# Tuning a minibinder against a SPOR domain-containing protein

The target is a SPOR domain-containing protein from Geobacteraceae.

Target sequence: MTACGDGDGSANLPGTQRQYEWVALEQLLLPTPLPENGKYAILVGEFAVVEGANNLHLQVTALGLLSSIIPVVDKDGQHSFFVSAGSFESLDEAREHRLPISRDLRINDPLSIILLPPEN

Starting minibinder: SYSERAEILAKVIRKYGKKGEKGRKKALKEALSKGIPPEIAEEFAEKVEKRPKNNPLSDRQAFLRAYNFLLLNQ

Folding the sequences together gives this model.
Amino acid sequence: MTACGDGDGSANLPGTQRQYEWVALEQLLLPTPLPENGKYAILVGEFAVVEGANNLHLQVTALGLLSSIIPVVDKDGQHSFFVSAGSFESLDEAREHRLPISRDLRINDPLSIILLPPEN
Amino acid sequence: SYSERAEILAKVIRKYGKKGEKGRKKALKEALSKGIPPEIAEEFAEKVEKRPKNNPLSDRQAFLRAYNFLLLNQ
């Protein structure tokens, strides 16, 4: 058998594709009707690799907000890492925080609201 | 449905964003041609015009922005 070292360039690292529980983008959409115990967050960034998300994640936590780096896969199979800010109990609460968060992070684009995936 | 309309609008955001009033006019025309109701298309075109020039959107970000717009402005 010759498959000992996989030289095919898949990075080989446990921390790449297999370490993350990838979330389908559709799972982050605001459903109709909204779930009874849903948690909502503001999407503040997206990065191609997890290392790119770390700085923004820390900036969000420095503001005193909960933050997650969410591994996401879209319908075309593209992978990225979302950075969320906050964990709000209602859509209205999340809406109220969009402008303050965008101001504090100096983000000029309108921020999207996502449904946080349930904790394991 | 919201997802189908969001895909249409997301393509418009990516194609005509950063083009100012000219981009707003093109975004409105395309949204109307794809069956978006006029009052929704007008609001959408206004938001496309305000998009910052140096902040490119990914397919996912454009889709989420369009989806939020449709759901929250209904």

All structures here are computed rather than measured, so read every effect on binding as a prediction.

## 1. E7K

Binder E7, in the first helix, only grazes target K75. With lysine there, the variant is an equally good predicted binder, and the starting design stays. K7 also just brushes K75, probably too lightly for the charge reversal to matter.

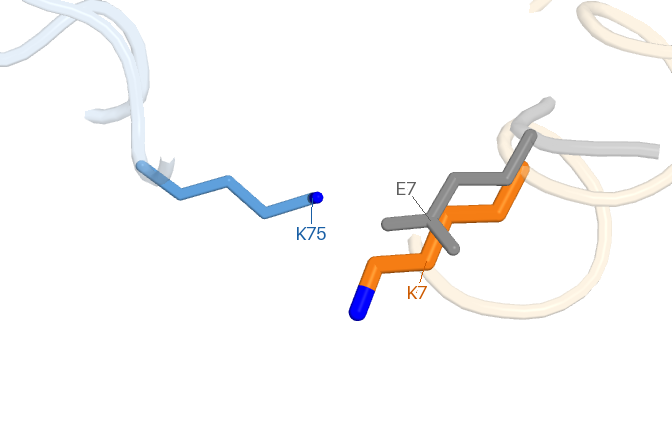
E7K beside target K75, with the old side chain gray, the new one orange and target residues blue. Throughout, dashed lines are the polar contacts of just the one model drawn; the discussion ignores those that don't recur across predictions.

## 2. R60F

R60, in the binder's fourth helix, forms salt bridges with target E46 and D74 and lies against L25 and F82. Phenylalanine makes a far poorer predicted binder, with no reliable docking, and is dropped. Its ring could supply hydrophobic contact, but this acidic site likely needs a positive charge.

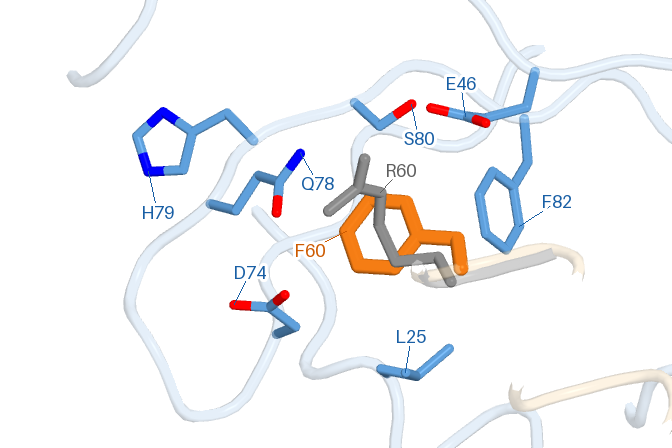
R60F among target L25, E46, D74 and F82.

## 3. S58Y

Binder S58, in the loop before the fourth helix, hydrogen-bonds to target E46. The tyrosine variant is a much poorer predicted binder and is set aside. No convincing complex forms, perhaps because the large ring cannot place its hydroxyl where serine does.

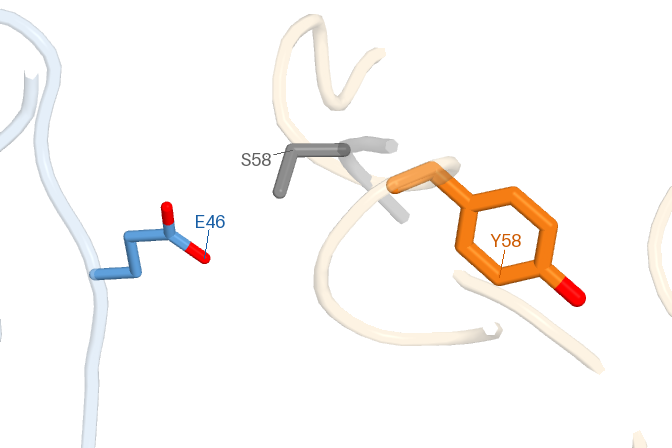
S58Y next to target E46.

## 4. P52L/R60E/F63D/R65H

Binder loop residue P52 rests on target N108 and D109, R60 pairs with E46 and D74, F63 touches L25 and L29, and R65 makes a salt bridge with D109. Together the swaps give a far poorer predicted binder with no dependable pose, so none is kept. Putting acids beside target acids and leucines is a plausible cause, though no swap is isolated.

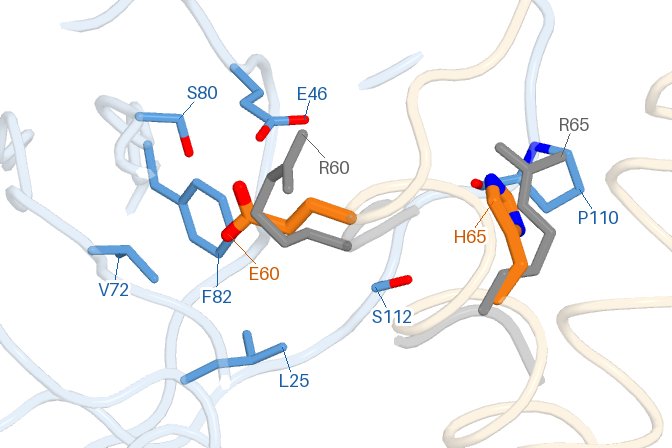
R60E and R65H, laid onto the earlier design's pose, near target E46, F82 and P110.

## 5. S58A/F63V/Y67E/L72F

Binder S58 bonds to target E46, F63 meets L25 and L29, and L72 touches L91. Y67 covers target L29 and L30 and hydrogen-bonds to the L30 backbone. This combination is also a much poorer predicted binder and is discarded. Its placement is uncertain; losing a hydroxyl and two rings over the leucines may all contribute.

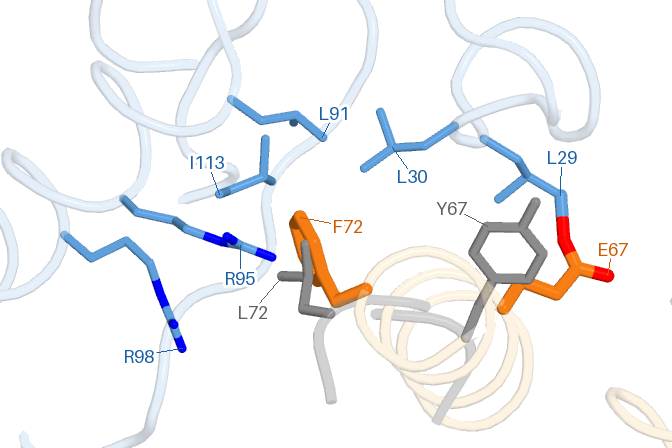
L72F and Y67E with target L29, L30, L91 and I113.

## 6. N55G/Y67L/N68D/L72K

Binder N55 touches target D109, Y67 covers L29 and L30, and L72 meets L91. N68 lies against target S112 and hydrogen-bonds to the I113 backbone. The result is a far poorer predicted binder without a trustworthy pose, and the starting design stands. Possible causes include new charges along a largely nonpolar surface and the lost tyrosine hydroxyl.

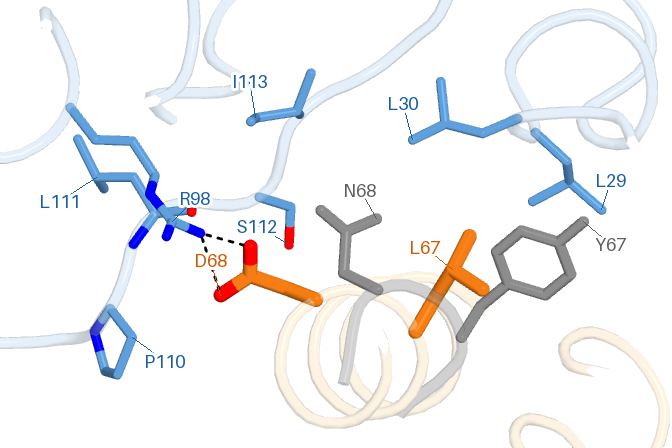
N68D and Y67L near target L29, L30, S112 and I113.

## 7. L71Y

Near the end of the binder's fourth helix, L71 contacts only target L30. Tyrosine yields a better predicted binder, which becomes the best design so far. Y71 keeps L30, reaches P31 and L91, and hydrogen-bonds to the P31 backbone, while binder L72 gains contact with target R95. The longer side chain appears to suit a loop offering both nonpolar surface and an available backbone partner.

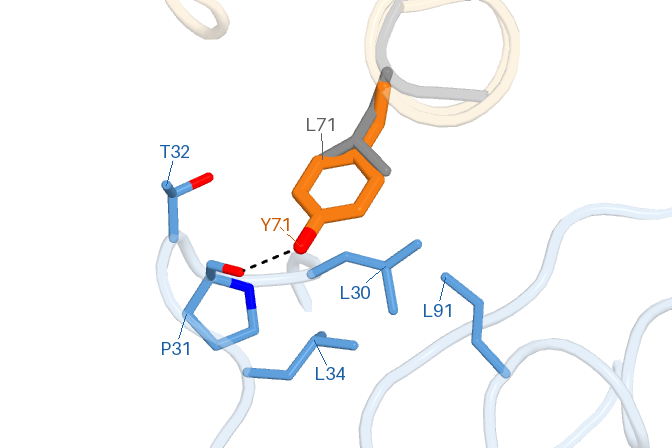
L71Y with target L30, P31 and L91.

## 8. L72F

Binder L72 now rests on target L91 and R95. The phenylalanine variant is neither a better nor a poorer predicted binder, so leucine stays. F72 keeps both contacts and adds L30 and I113, showing that touching more residues need not bring a predicted gain.

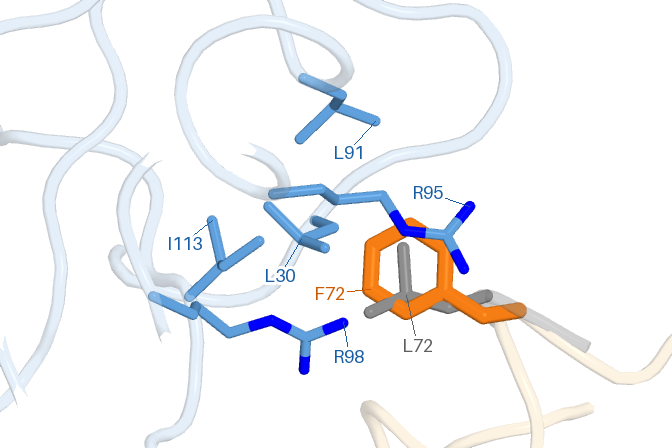
L72F among target L30, L91, R95 and I113.

## 9. S58E/R60Y/R65A/Y71R

Binder S58 and R60 engage target E46, with R60 also holding D74. R65 now lies against target P110, and Y71 spans L30, P31 and L91. Swapping all four produces a far poorer predicted binder that finds no secure position and is not kept. Adding an acid near E46 while removing its arginine partner probably hurts, although the other swaps may too.

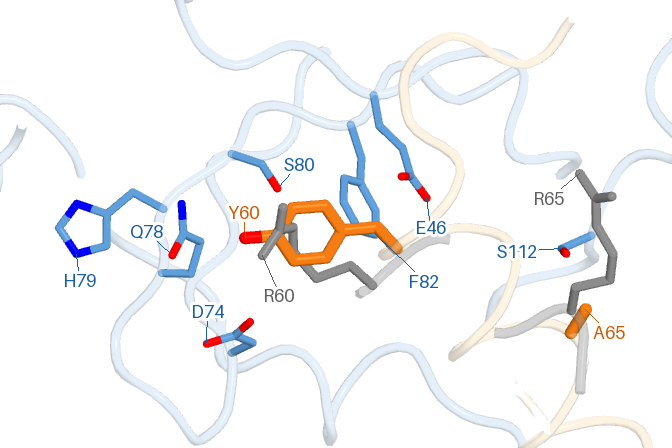
R60Y and R65A near target E46, D74, F82 and S112.

## 10. N55S

In the best design so far, binder loop residue N55 has no persistent target contact. Serine gives a comparable predicted binder and is not adopted. S55 does hydrogen-bond to target D109, but a bond on a loop may gain little over bonding to water.

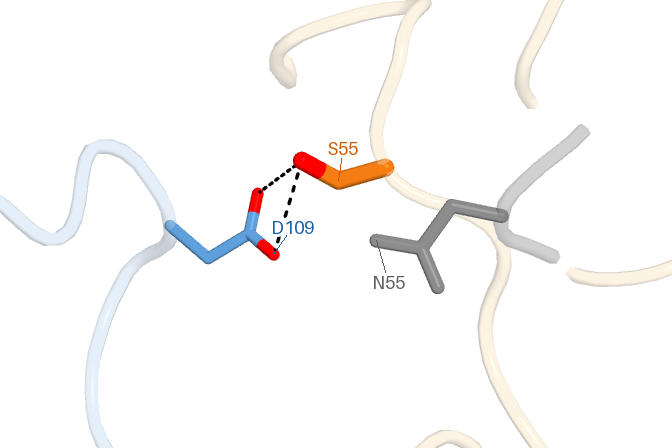
N55S beside target D109, with the old binder laid onto the new pose.

## 11. F63N

Binder F63 sits against target L29. With asparagine, the design is a poorer predicted binder, so phenylalanine remains. N63 only skims target L25 and L29, binder L64 shifts from L25 to L29, and binder Y67 loses its packing and hydrogen bond with L30. The ring seems to both cover leucine and keep its neighbors seated.

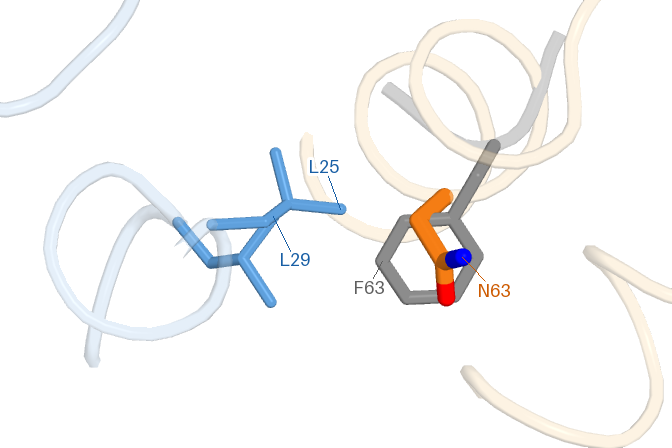
F63N facing target L25 and L29.

## 12. Y67V

Binder Y67 covers target L29 and L30 and bonds to the L30 backbone. The valine variant is a poorer predicted binder and is left behind. V67 reaches only L29, although binder Y71 picks up target L34. Valine is hydrophobic but probably too short, and it has no hydroxyl to bond with.

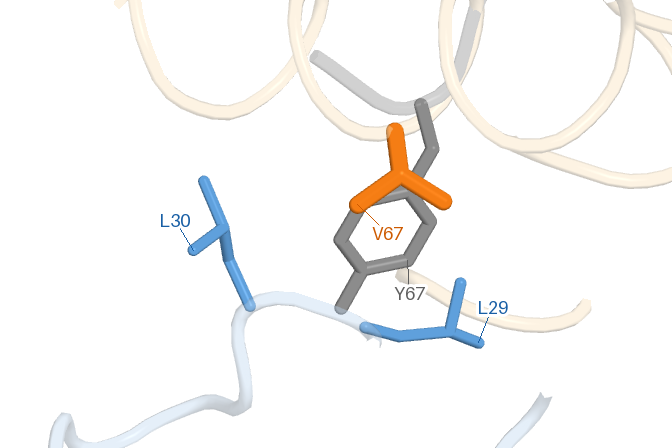
Y67V facing target L29 and L30.

## 13. L64G

Binder L64 nestles against target L25 and F82. Glycine makes a far poorer predicted binder, with no credible docking, and leucine is retained. Removing the side chain likely leaves a hydrophobic gap, and glycine's flexibility may also loosen the helix.

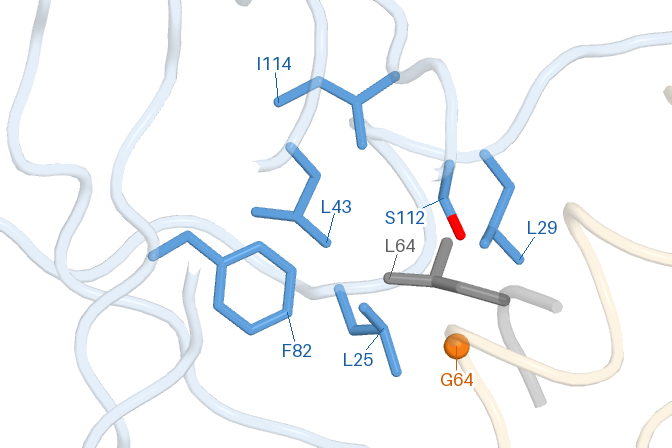
L64G with target L25, L43, F82 and I114.

## 14. R65Q

Binder R65 leans on target P110, without its original salt bridge to D109. The glutamine variant is a better predicted binder and takes over as the best design so far. Q65 hydrogen-bonds to the P110 backbone, suggesting that a shorter, neutral amide fits here better than an arginine lacking a charged partner.

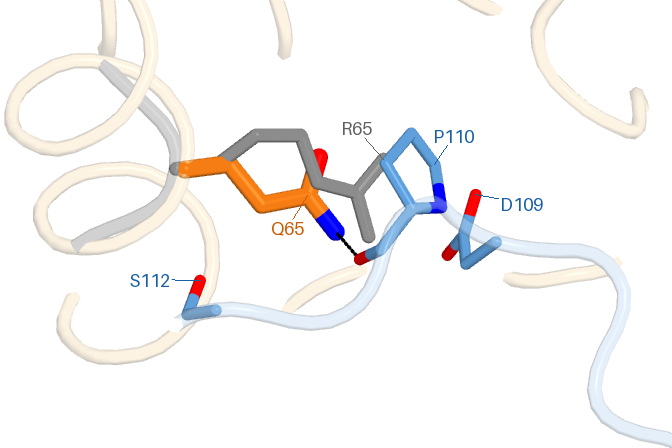
R65Q near target D109, P110 and S112.

## 15. V12I/I40L/Q61L/L72F

Binder V12 and I40, in the first and third helices, make no lasting target contact. Q61 touches target E46, and L72 meets L91 and R95. The four swaps give a better predicted binder, and all are carried forward.

L61 keeps target E46 and adds L43, while F72 contacts L30, R95 and I113. Binder R60 stops packing against E46 but keeps the salt bridge. Since L72F alone made no clear difference earlier, the new leucine pairing at 61 is an attractive explanation. Still, it is not isolated, and the other swaps could contribute.

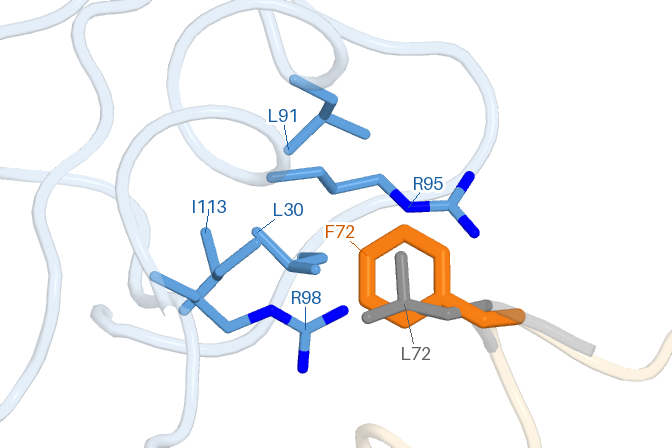
L72F with target L30, L91, R95 and I113.

## 16. P52G/N55Y/S58N/F72W

Binder P52 touches target N108 and D109, N55 now touches D109, S58 bonds to E46, and F72 contacts L30, R95 and I113. This variant is a far poorer predicted binder and is not taken up.

The backbone of G52 bonds to target D109, Y55 meets I107 and D109, and N58 still bonds to E46. W72 trades target I113 for L91, and binder Y71 stops packing on P31. These modest changes do not explain so large a drop; a floppier loop or crowding by tryptophan is possible.

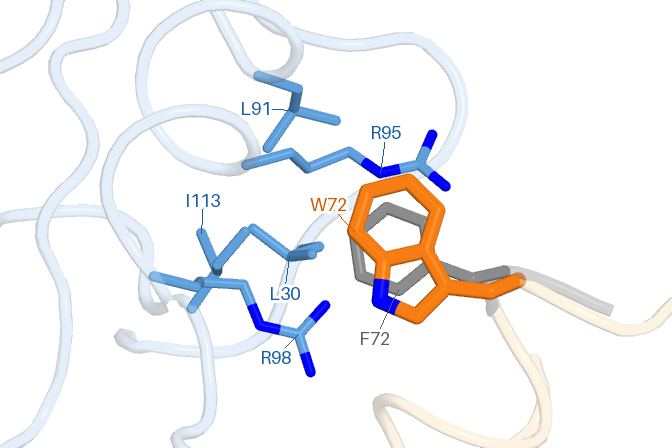
F72W among target L30, L91, R95 and I113.

## The resulting design

The best design overall is variant 15, carrying V12I/I40L/Q61L/R65Q/L71Y/L72F. It is a far better predicted binder than the starting design, with a confidently modeled interface.

Final sequence: SYSERAEILAKIIRKYGKKGEKGRKKALKEALSKGIPPELAEEFAEKVEKRPKNNPLSDRLAFLQAYNFLYFNQ

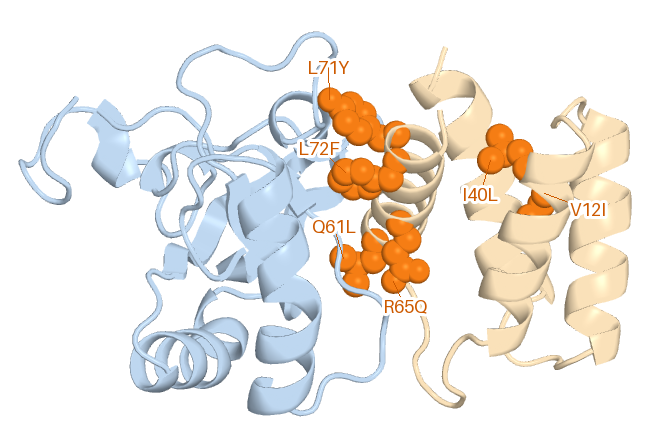
The final complex, with the target pale blue, the binder pale orange and side chains that differ from the start as orange spheres.

## What this target wants from a binder

The predictions favor an interface carried by the binder's fourth helix and the loop before it. At target E46 and D74, they favor arginine at binder position 60, with a small hydrogen-bonding serine at 58. Beside it, leucine at 64 covers target L25 and F82, and phenylalanine at 63 covers L29.

Hydrogen bonds to the target's backbone recur: tyrosines at binder 67 and 71 reach L30 and P31, and glutamine at 65 reaches P110. Binder N68 bonds to target I113 and L61 meets L43, though neither is tested alone. Position 72 accepts leucine or phenylalanine, while the single swaps at 7 and 55 matter little.

The predictions argue against removing the charge at binder 60, placing a large ring at 58, or shrinking the side chains at 63, 64 and 67. Less certainly, they discourage adding acids near target E46 and D74, or charges against its leucines.